The target was ribosome-binding factor A from Actinomycetota: MTRPERMRRVDEAVKQVLSETIPTLKDPRIGFVTVTAVETTRDLDHAKVWLSVFGSDRQREQTLAALEGASGVLQARINRDLKLRRTPHLEFVHDRAVAHGVRMTHLIDELTPPDEPEAEDDDRTP

The starting design was an 89-residue minibinder: GNEEILEEMKELIKEFEEDFLEAAKDPEFPKEFYDMAMEIFKKVNERLDAIDPESENFEEELGDVIYEFKKEGEKALIRLIELLEERRR

This is the structural model for those sequences.
């Protein structure tokens, strides 16, 4: 089989390791969170980790920051359990949209300030 | 100190519970998820109240409470995702 099936297996394996490891992190800033999808590059250099996080924007930021601070521990566990040729760098992204077949954004949007995430579109931050 | 750490954790849990109760006013909010989460909050509050900040085992006891909170919280969130996915079907 070609790249899609092999990369699906890598993505699923990384997802399982992260799902088992994240609860062992004792940082209290990590709230209700689960890994919904992983997209690993073919060269295994980088993995985008999609997360569903329940809570306010502030709680979500704290969760993402805590996971980024723990990326060394998470990468070490991936390396130990999966023995990939390279251990990917992890990027944690909140799964806000109807991506990957999960619709969490409607309920989450009712908990956050109104409507669009203007901070990214209207702010024009450099 | 340990007392400040414990107080911060209690405040965090209270904020989560308040956010949760606000969301639960939505008629689309799944009852099963509500029941799971309320049990989680009850247990974590009981366990936090039982911790002695002067205990020699304070860090381990608090760590165990946080671990269970995260494990049960993730299970509840996964179940929420499944329930919402079934509705789309």

The site ran from the target's helical P23 and T24, through a loop carrying P28 and F32, to strand residues T34 and S52 and the nearby F54 and Q59. The binder met it with helices 1 and 3. All structures and outcomes here were computed, and experiments might show something different.

The first variant carried K70F in helix 3, where the binder's lysine lay against target P23 and I30 and hydrogen-bonded to the backbone of L25 and D27. Honestly, the mutant looked like a step backward in the predictions. It could not be placed reliably, but phenylalanine cannot make those hydrogen bonds and may have offered too little in exchange.

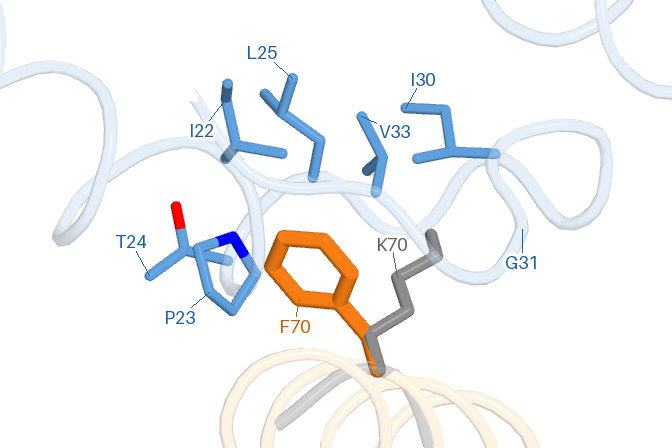
K70F is overlaid on the earlier pose, with the old side chain gray, the new one orange, and target residues including P23, L25 and I30 blue. In every panel, a dashed line is a polar contact in that particular model; the text follows the consensus of the predictions, so the two can differ.

D26E, in a loop, and E85Q, in helix 3, changed binder residues with no lasting target contact. Relative to the running best, still the starting design, the pair was predicted to bind worse. No dependable pose emerged, and the contacts did not explain the loss.

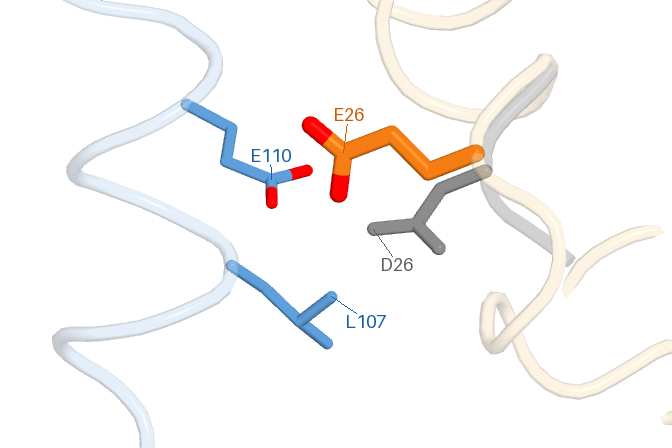
D26E is overlaid on the earlier pose near target L107 and E110.

Next came L12V in helix 1 with Y67P and F69N in helix 3. Binder L12 had rested on target P28, Y67 on target P23 and T24, and F69 on target F32. The thing to know about this trio was that it weakened the modelled interaction. Its placement was uncertain, but each mutation removed hydrophobic surface, and proline may have disrupted the helix.

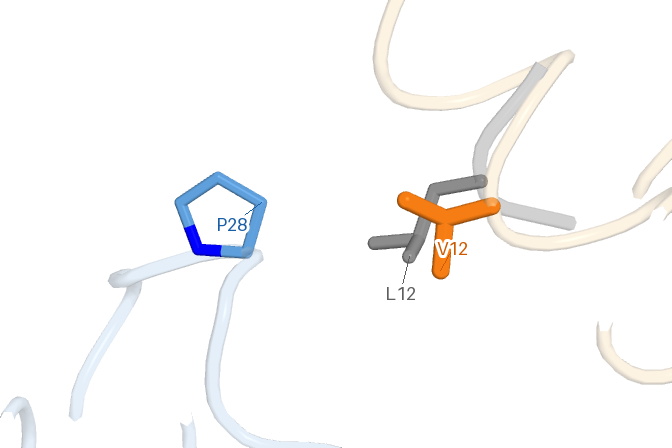
L12V is overlaid on the earlier pose beside target P28.

F16N and F20I replaced helix 1 rings, the first lying against target G31 and Q59 and the second against target F54. Once both were in place, the binder was expected to hold more loosely, with no settled pose. Losing the aromatic partner of target F54 was one possible cause.

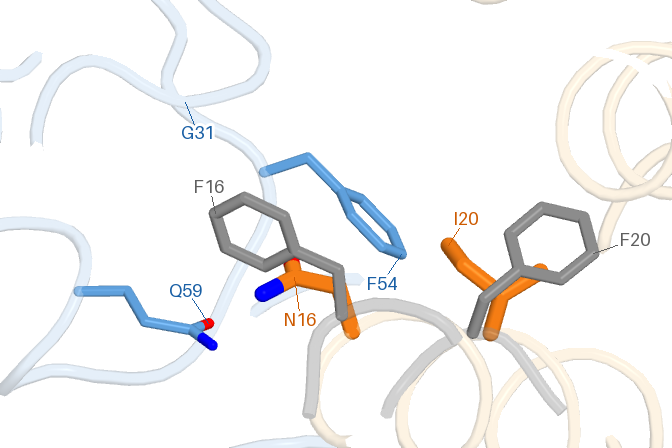
F16N and F20I are overlaid on the earlier pose with target G31, F54 and Q59.

Consider E15S, F16H and K71I, made where binder E15 grazed target Q59, F16 met target G31 and Q59, and K71 leaned on target P23. Together they tended to worsen predicted binding. The new contacts could not be resolved, and no single mutation could be blamed.

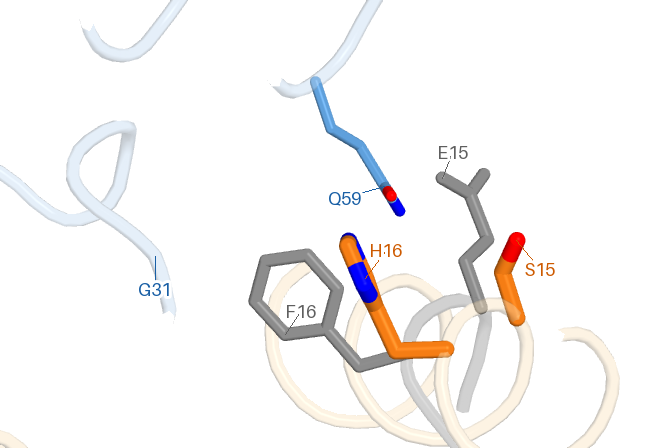
F16H and E15S are overlaid on the earlier pose with target G31 and Q59.

K70Q and G73A altered helix 3, replacing the lysine bonded to the backbone of target L25 and D27 and a glycine that skimmed target F32. Honestly, this mutant looked like a setback in the calculations, and its pose was unclear. The added methyl group may have crowded target F32, although the mutations were not separated.

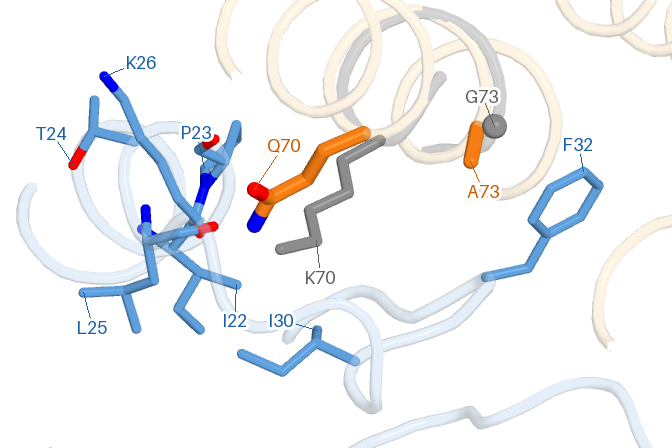
K70Q and G73A are overlaid on the earlier pose near target P23, L25, I30 and F32.

Another variant combined A23L, D26F and I81Q. Binder A23 had just reached target F54, D26 had no regular partner, and I81 brushed target T34, T36 and S52. Relative to the running best, the combination was predicted to bind worse. With no trustworthy pose, such faint original contacts offered little explanation.

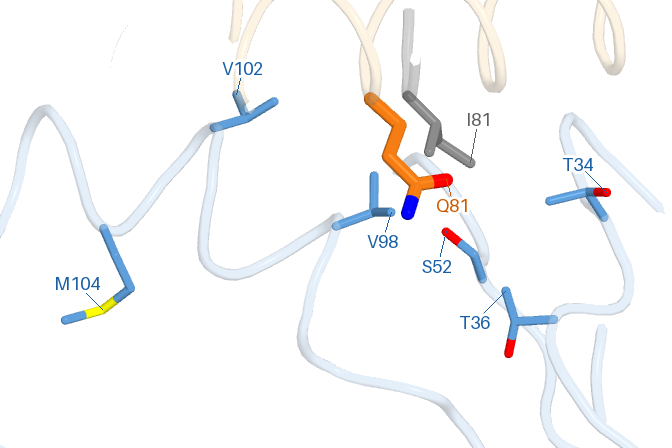
I81Q is shown with target T34, T36 and S52.

E74M, I78L and R88K all lay in helix 3. Binder E74 and I78 pressed on target T34, the glutamate also hydrogen-bonding to it, while binder R88 had no stable contact. The thing to know about this set was that it weakened the computed interaction. The geometry was uncertain, but methionine's inability to replace that hydrogen bond plausibly contributed.

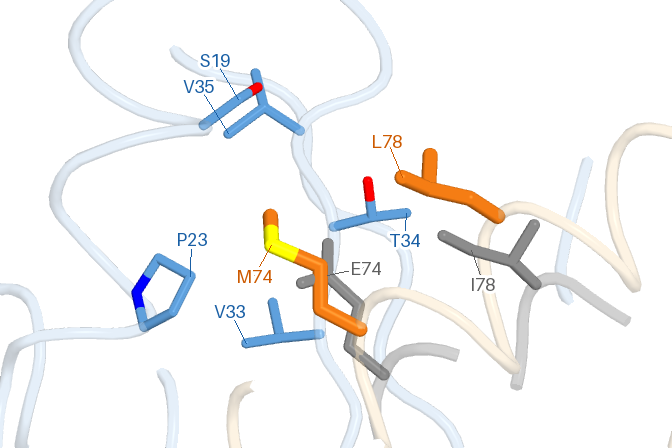
E74M and I78L are shown with target V33, T34 and V35.

K70Y, on its own, replaced the lysine that met target P23 and I30 and the nearby backbone. Once tyrosine was in place, the binder was predicted to hold more tightly, and this became the running best. The ring lay against target I22, P23, I30 and V33. The pose shifted: binder E15 gained a salt bridge to target R58, binder I66 reached target P28, and binder F16 left target G31. Since phenylalanine had fared worse here, a ring alone seemed insufficient. The hydroxyl perhaps suited the partly polar surroundings, though no hydrogen bond was seen.

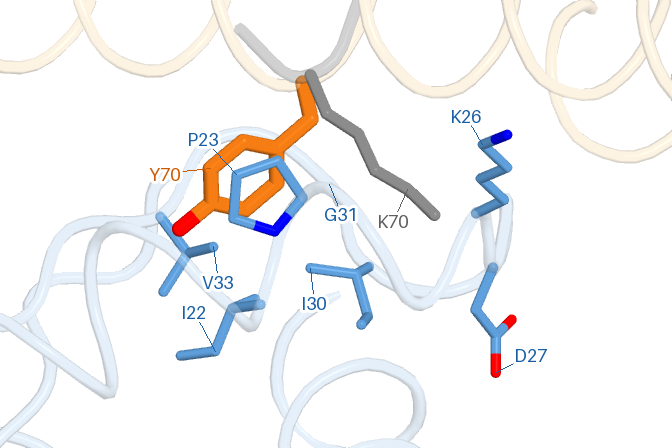
K70Y is shown among target I22, P23, I30 and V33.

Consider next F16Q, A23I and Y70S. In the running best, binder F16 touched target F32 and Q59, A23 grazed target F54, and Y70 covered the patch around target P23 and I30. Together the mutations greatly improved predicted binding, and all were carried forward.

Binder Q16 hydrogen-bonded to the backbone of target P28 while staying against Q59, and binder I23 covered target F54 and G55. The small S70 kept only target P23. Binder L12 gained target R29 and binder I13 gained target P28, although the salt bridge disappeared. An amide suits exposed backbone, and a branched hydrocarbon can fill space beside a ring, so both may have helped, but no mutation was isolated.

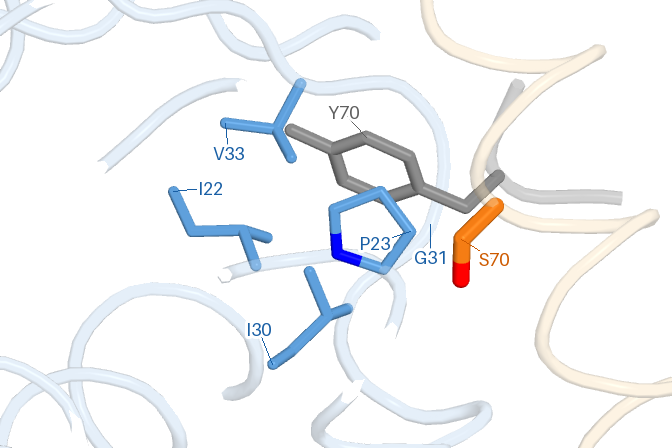
Y70S is shown with target I22, P23, I30 and V33.

F41R, in helix 2, came with I81F and L84Y in helix 3. Binder F41 had sat against target F32, I81 lightly met target T34, S52 and V102, and L84 rested on target V102 and M104. Honestly, the mutant looked like a large step backward in predicted binding. No reliable pose was found. Burying a charge beside target F32 could have been costly, as could the bulkier rings.

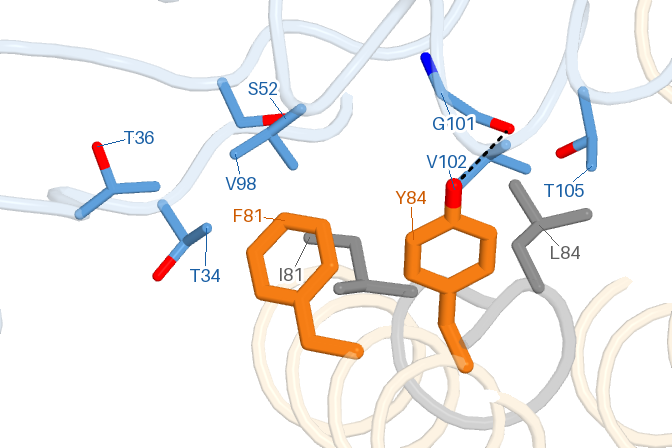
I81F and L84Y are shown with target T34, S52 and V102.

L77H and R87M followed in helix 3, where the leucine lay across target F32, V33, T34 and S52 and the arginine grazed target M104. Relative to the running best, the pair was expected to bind worse. Yet binder H77 hydrogen-bonded to the backbone of target F32, T34 and S52, and to the T34 and S52 side chains. Binder I81 gained target T34, but binder E74 lost its hold there, and M87 had no lasting contact. The new bonds perhaps failed to repay the cost of burying a polar ring and displacing the glutamate.

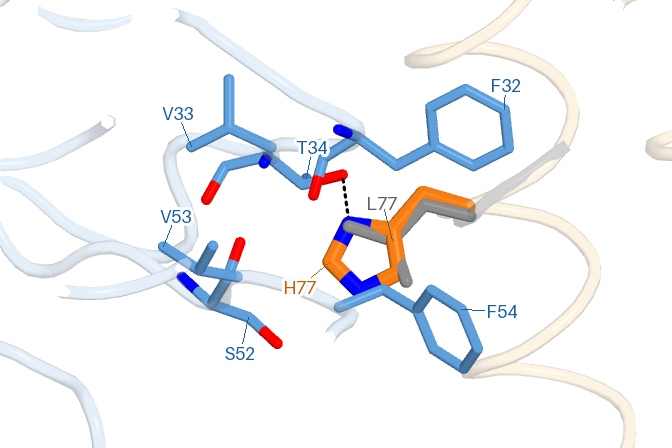
L77H is shown against target F32, V33, T34 and S52.

D26H and E74W changed a loop residue with no consistent partner and the glutamate bonded to target T34. The thing to know about this pair was that it sharply weakened the modelled interaction. Its pose was unresolved, but tryptophan probably sacrificed the hydrogen bond and may have been too bulky beside the strand.

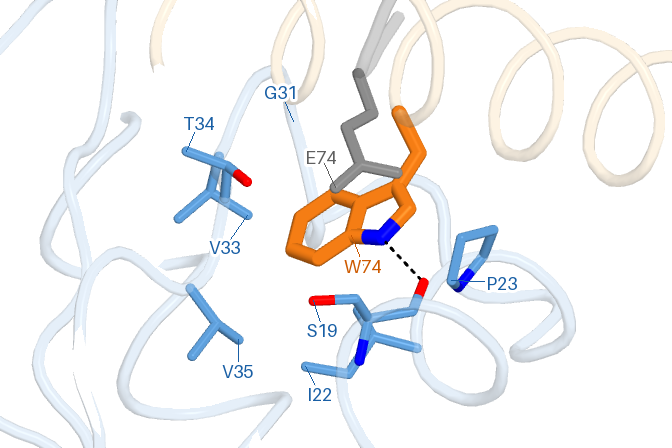
E74W is shown with target P23, V33, T34 and V35.

I13S, L77E and R88M came together. Binder I13 had touched target P28, L77 covered target F32 through T34 and S52, and R88 skimmed target G101. Once these were introduced, the binder was predicted to hold far more loosely, with no clear placement. A likely burden was the carboxylate, which would have to shed water to occupy the leucine's position.

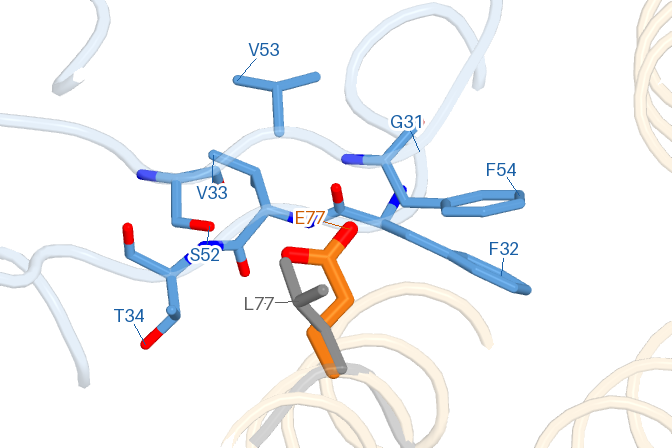
L77E is overlaid on the earlier pose against target F32, V33, T34 and S52.

Consider M9T and S70Q, made where the helix 1 methionine met target P28 and the helix 3 serine met target P23. The pair tended to improve computed binding and became the running best. Binder T9 stayed on target P28, while Q70 lay against target P23 and I30 and hydrogen-bonded to the backbone of D27 and I30. The salt bridge from binder E15 to target R58 returned, though binder I13, A37 and I66 lost contact with target P28, F32 and D27, respectively.

Glutamine plausibly reached backbone that serine could not. It had also appeared in a losing variant alongside G73A, so its value may have depended on the surrounding residues.

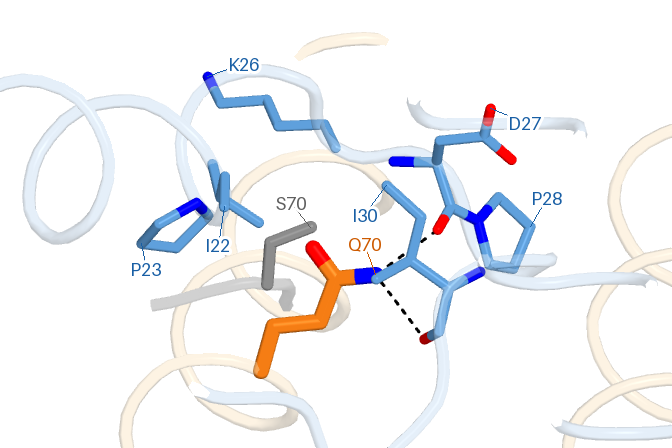
S70Q is shown with target P23, D27 and I30.

E28V and I81Q replaced a binder loop residue without a steady partner and the isoleucine that brushed target T34 and S52. Honestly, the mutant looked like a step backward in the model. Binder Q81 gained a hydrogen bond to target S52 and V28 stayed unengaged, but binder E74 lost its bond to target T34, and binder F33 left target F32. Those losses may have outweighed the gain.

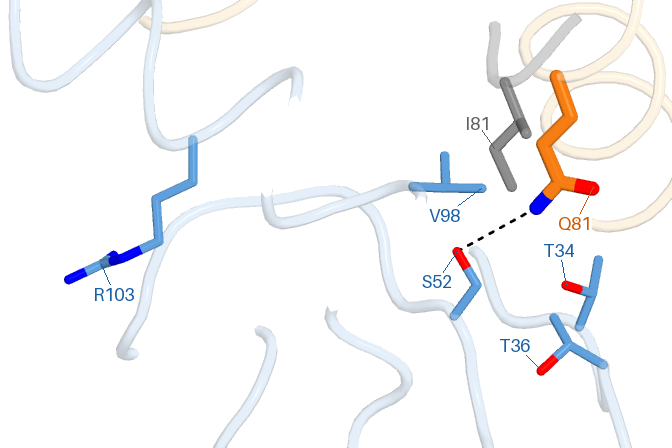
I81Q is shown near target T34, T36 and S52.

Q16R and L80Y changed the glutamine that met target Q59 and the P28 backbone, and a helix 3 leucine lying on target F54. Relative to the running best, the pair was predicted to bind about the same, and it was not kept. Binder R16 hydrogen-bonded to target Q59, Q62 and the backbone of P28 and R29, while binder Y80 stayed on target F54. Binder A37 and I66 regained target F32 and D27. The cost of ordering and desolvating arginine perhaps offset the added contacts.

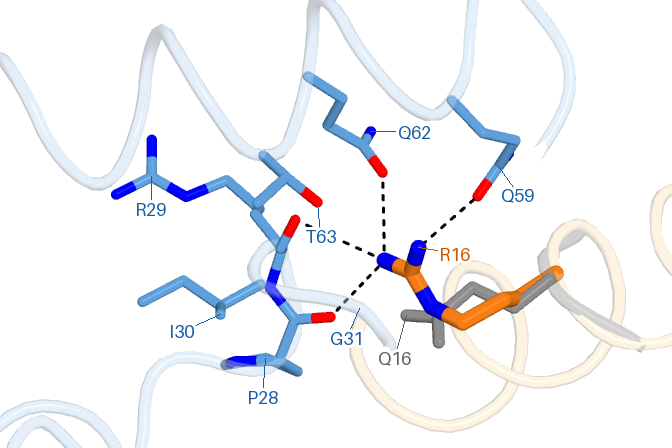
Q16R is shown with target P28, R29, Q59 and Q62, with the old binder overlaid on the new pose.

E15D shortened the helix 1 side chain that formed the salt bridge with target R58. The thing to know about E15D was that it left the predicted interaction about where it was, so the running best stood. Binder D15 only grazed target R58 and Q59, and binder Q16 lost its packing against target Q59. The salt bridge therefore seemed to contribute little.

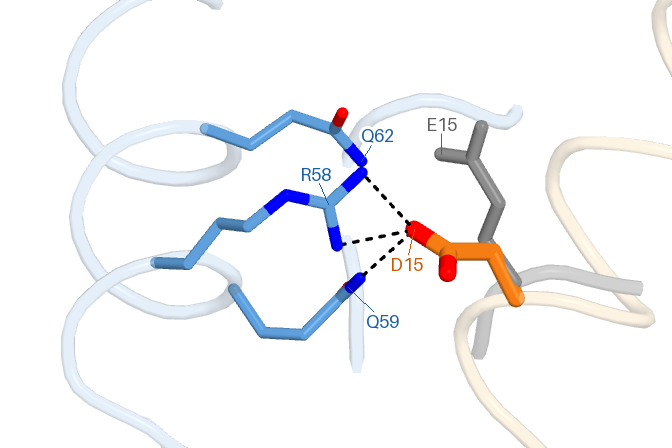
E15D is shown with target R58, Q59 and Q62.

The best design overall differed from the start by M9T, F16Q, A23I and K70Q, and was predicted to bind far better, with a confidently modelled interface. Its sequence was: GNEEILEETKELIKEQEEDFLEIAKDPEFPKEFYDMAMEIFKKVNERLDAIDPESENFEEELGDVIYEFQKEGEKALIRLIELLEERRR

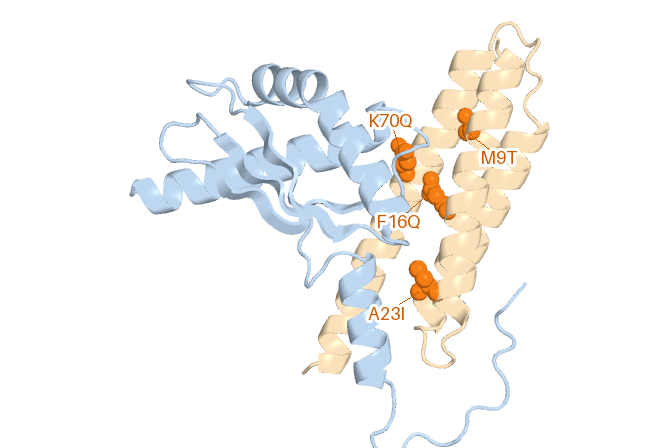
The whole final complex is shown with the target pale blue, the binder pale orange, and side chains that differ from the start as orange spheres.

The predictions favored a binder that covered the target's F32 and F54 with hydrophobic side chains. Binder F33, I40, F41, F69 and L77 surrounded the first, and binder F20, I23, F29, F33 and L80 the second. Binder T9, L12 and I66 lay against target P28, and binder Y67 and K71 against target P23. Around this packing, the favored design placed glutamines at binder positions 16 and 70 to bond with the target's loop backbone, and kept binder E74 bonded to target T34 and binder D19 to target S56.

The predictions disfavored variants with charged or polar residues at binder positions 41 and 77, hydrophobic replacements for E74, proline in helix 3, or phenylalanine at 70, though only the last was tested alone. Extra hydrogen bonds did not guarantee better predicted binding, particularly when the bond from binder E74 to target T34 was lost in exchange.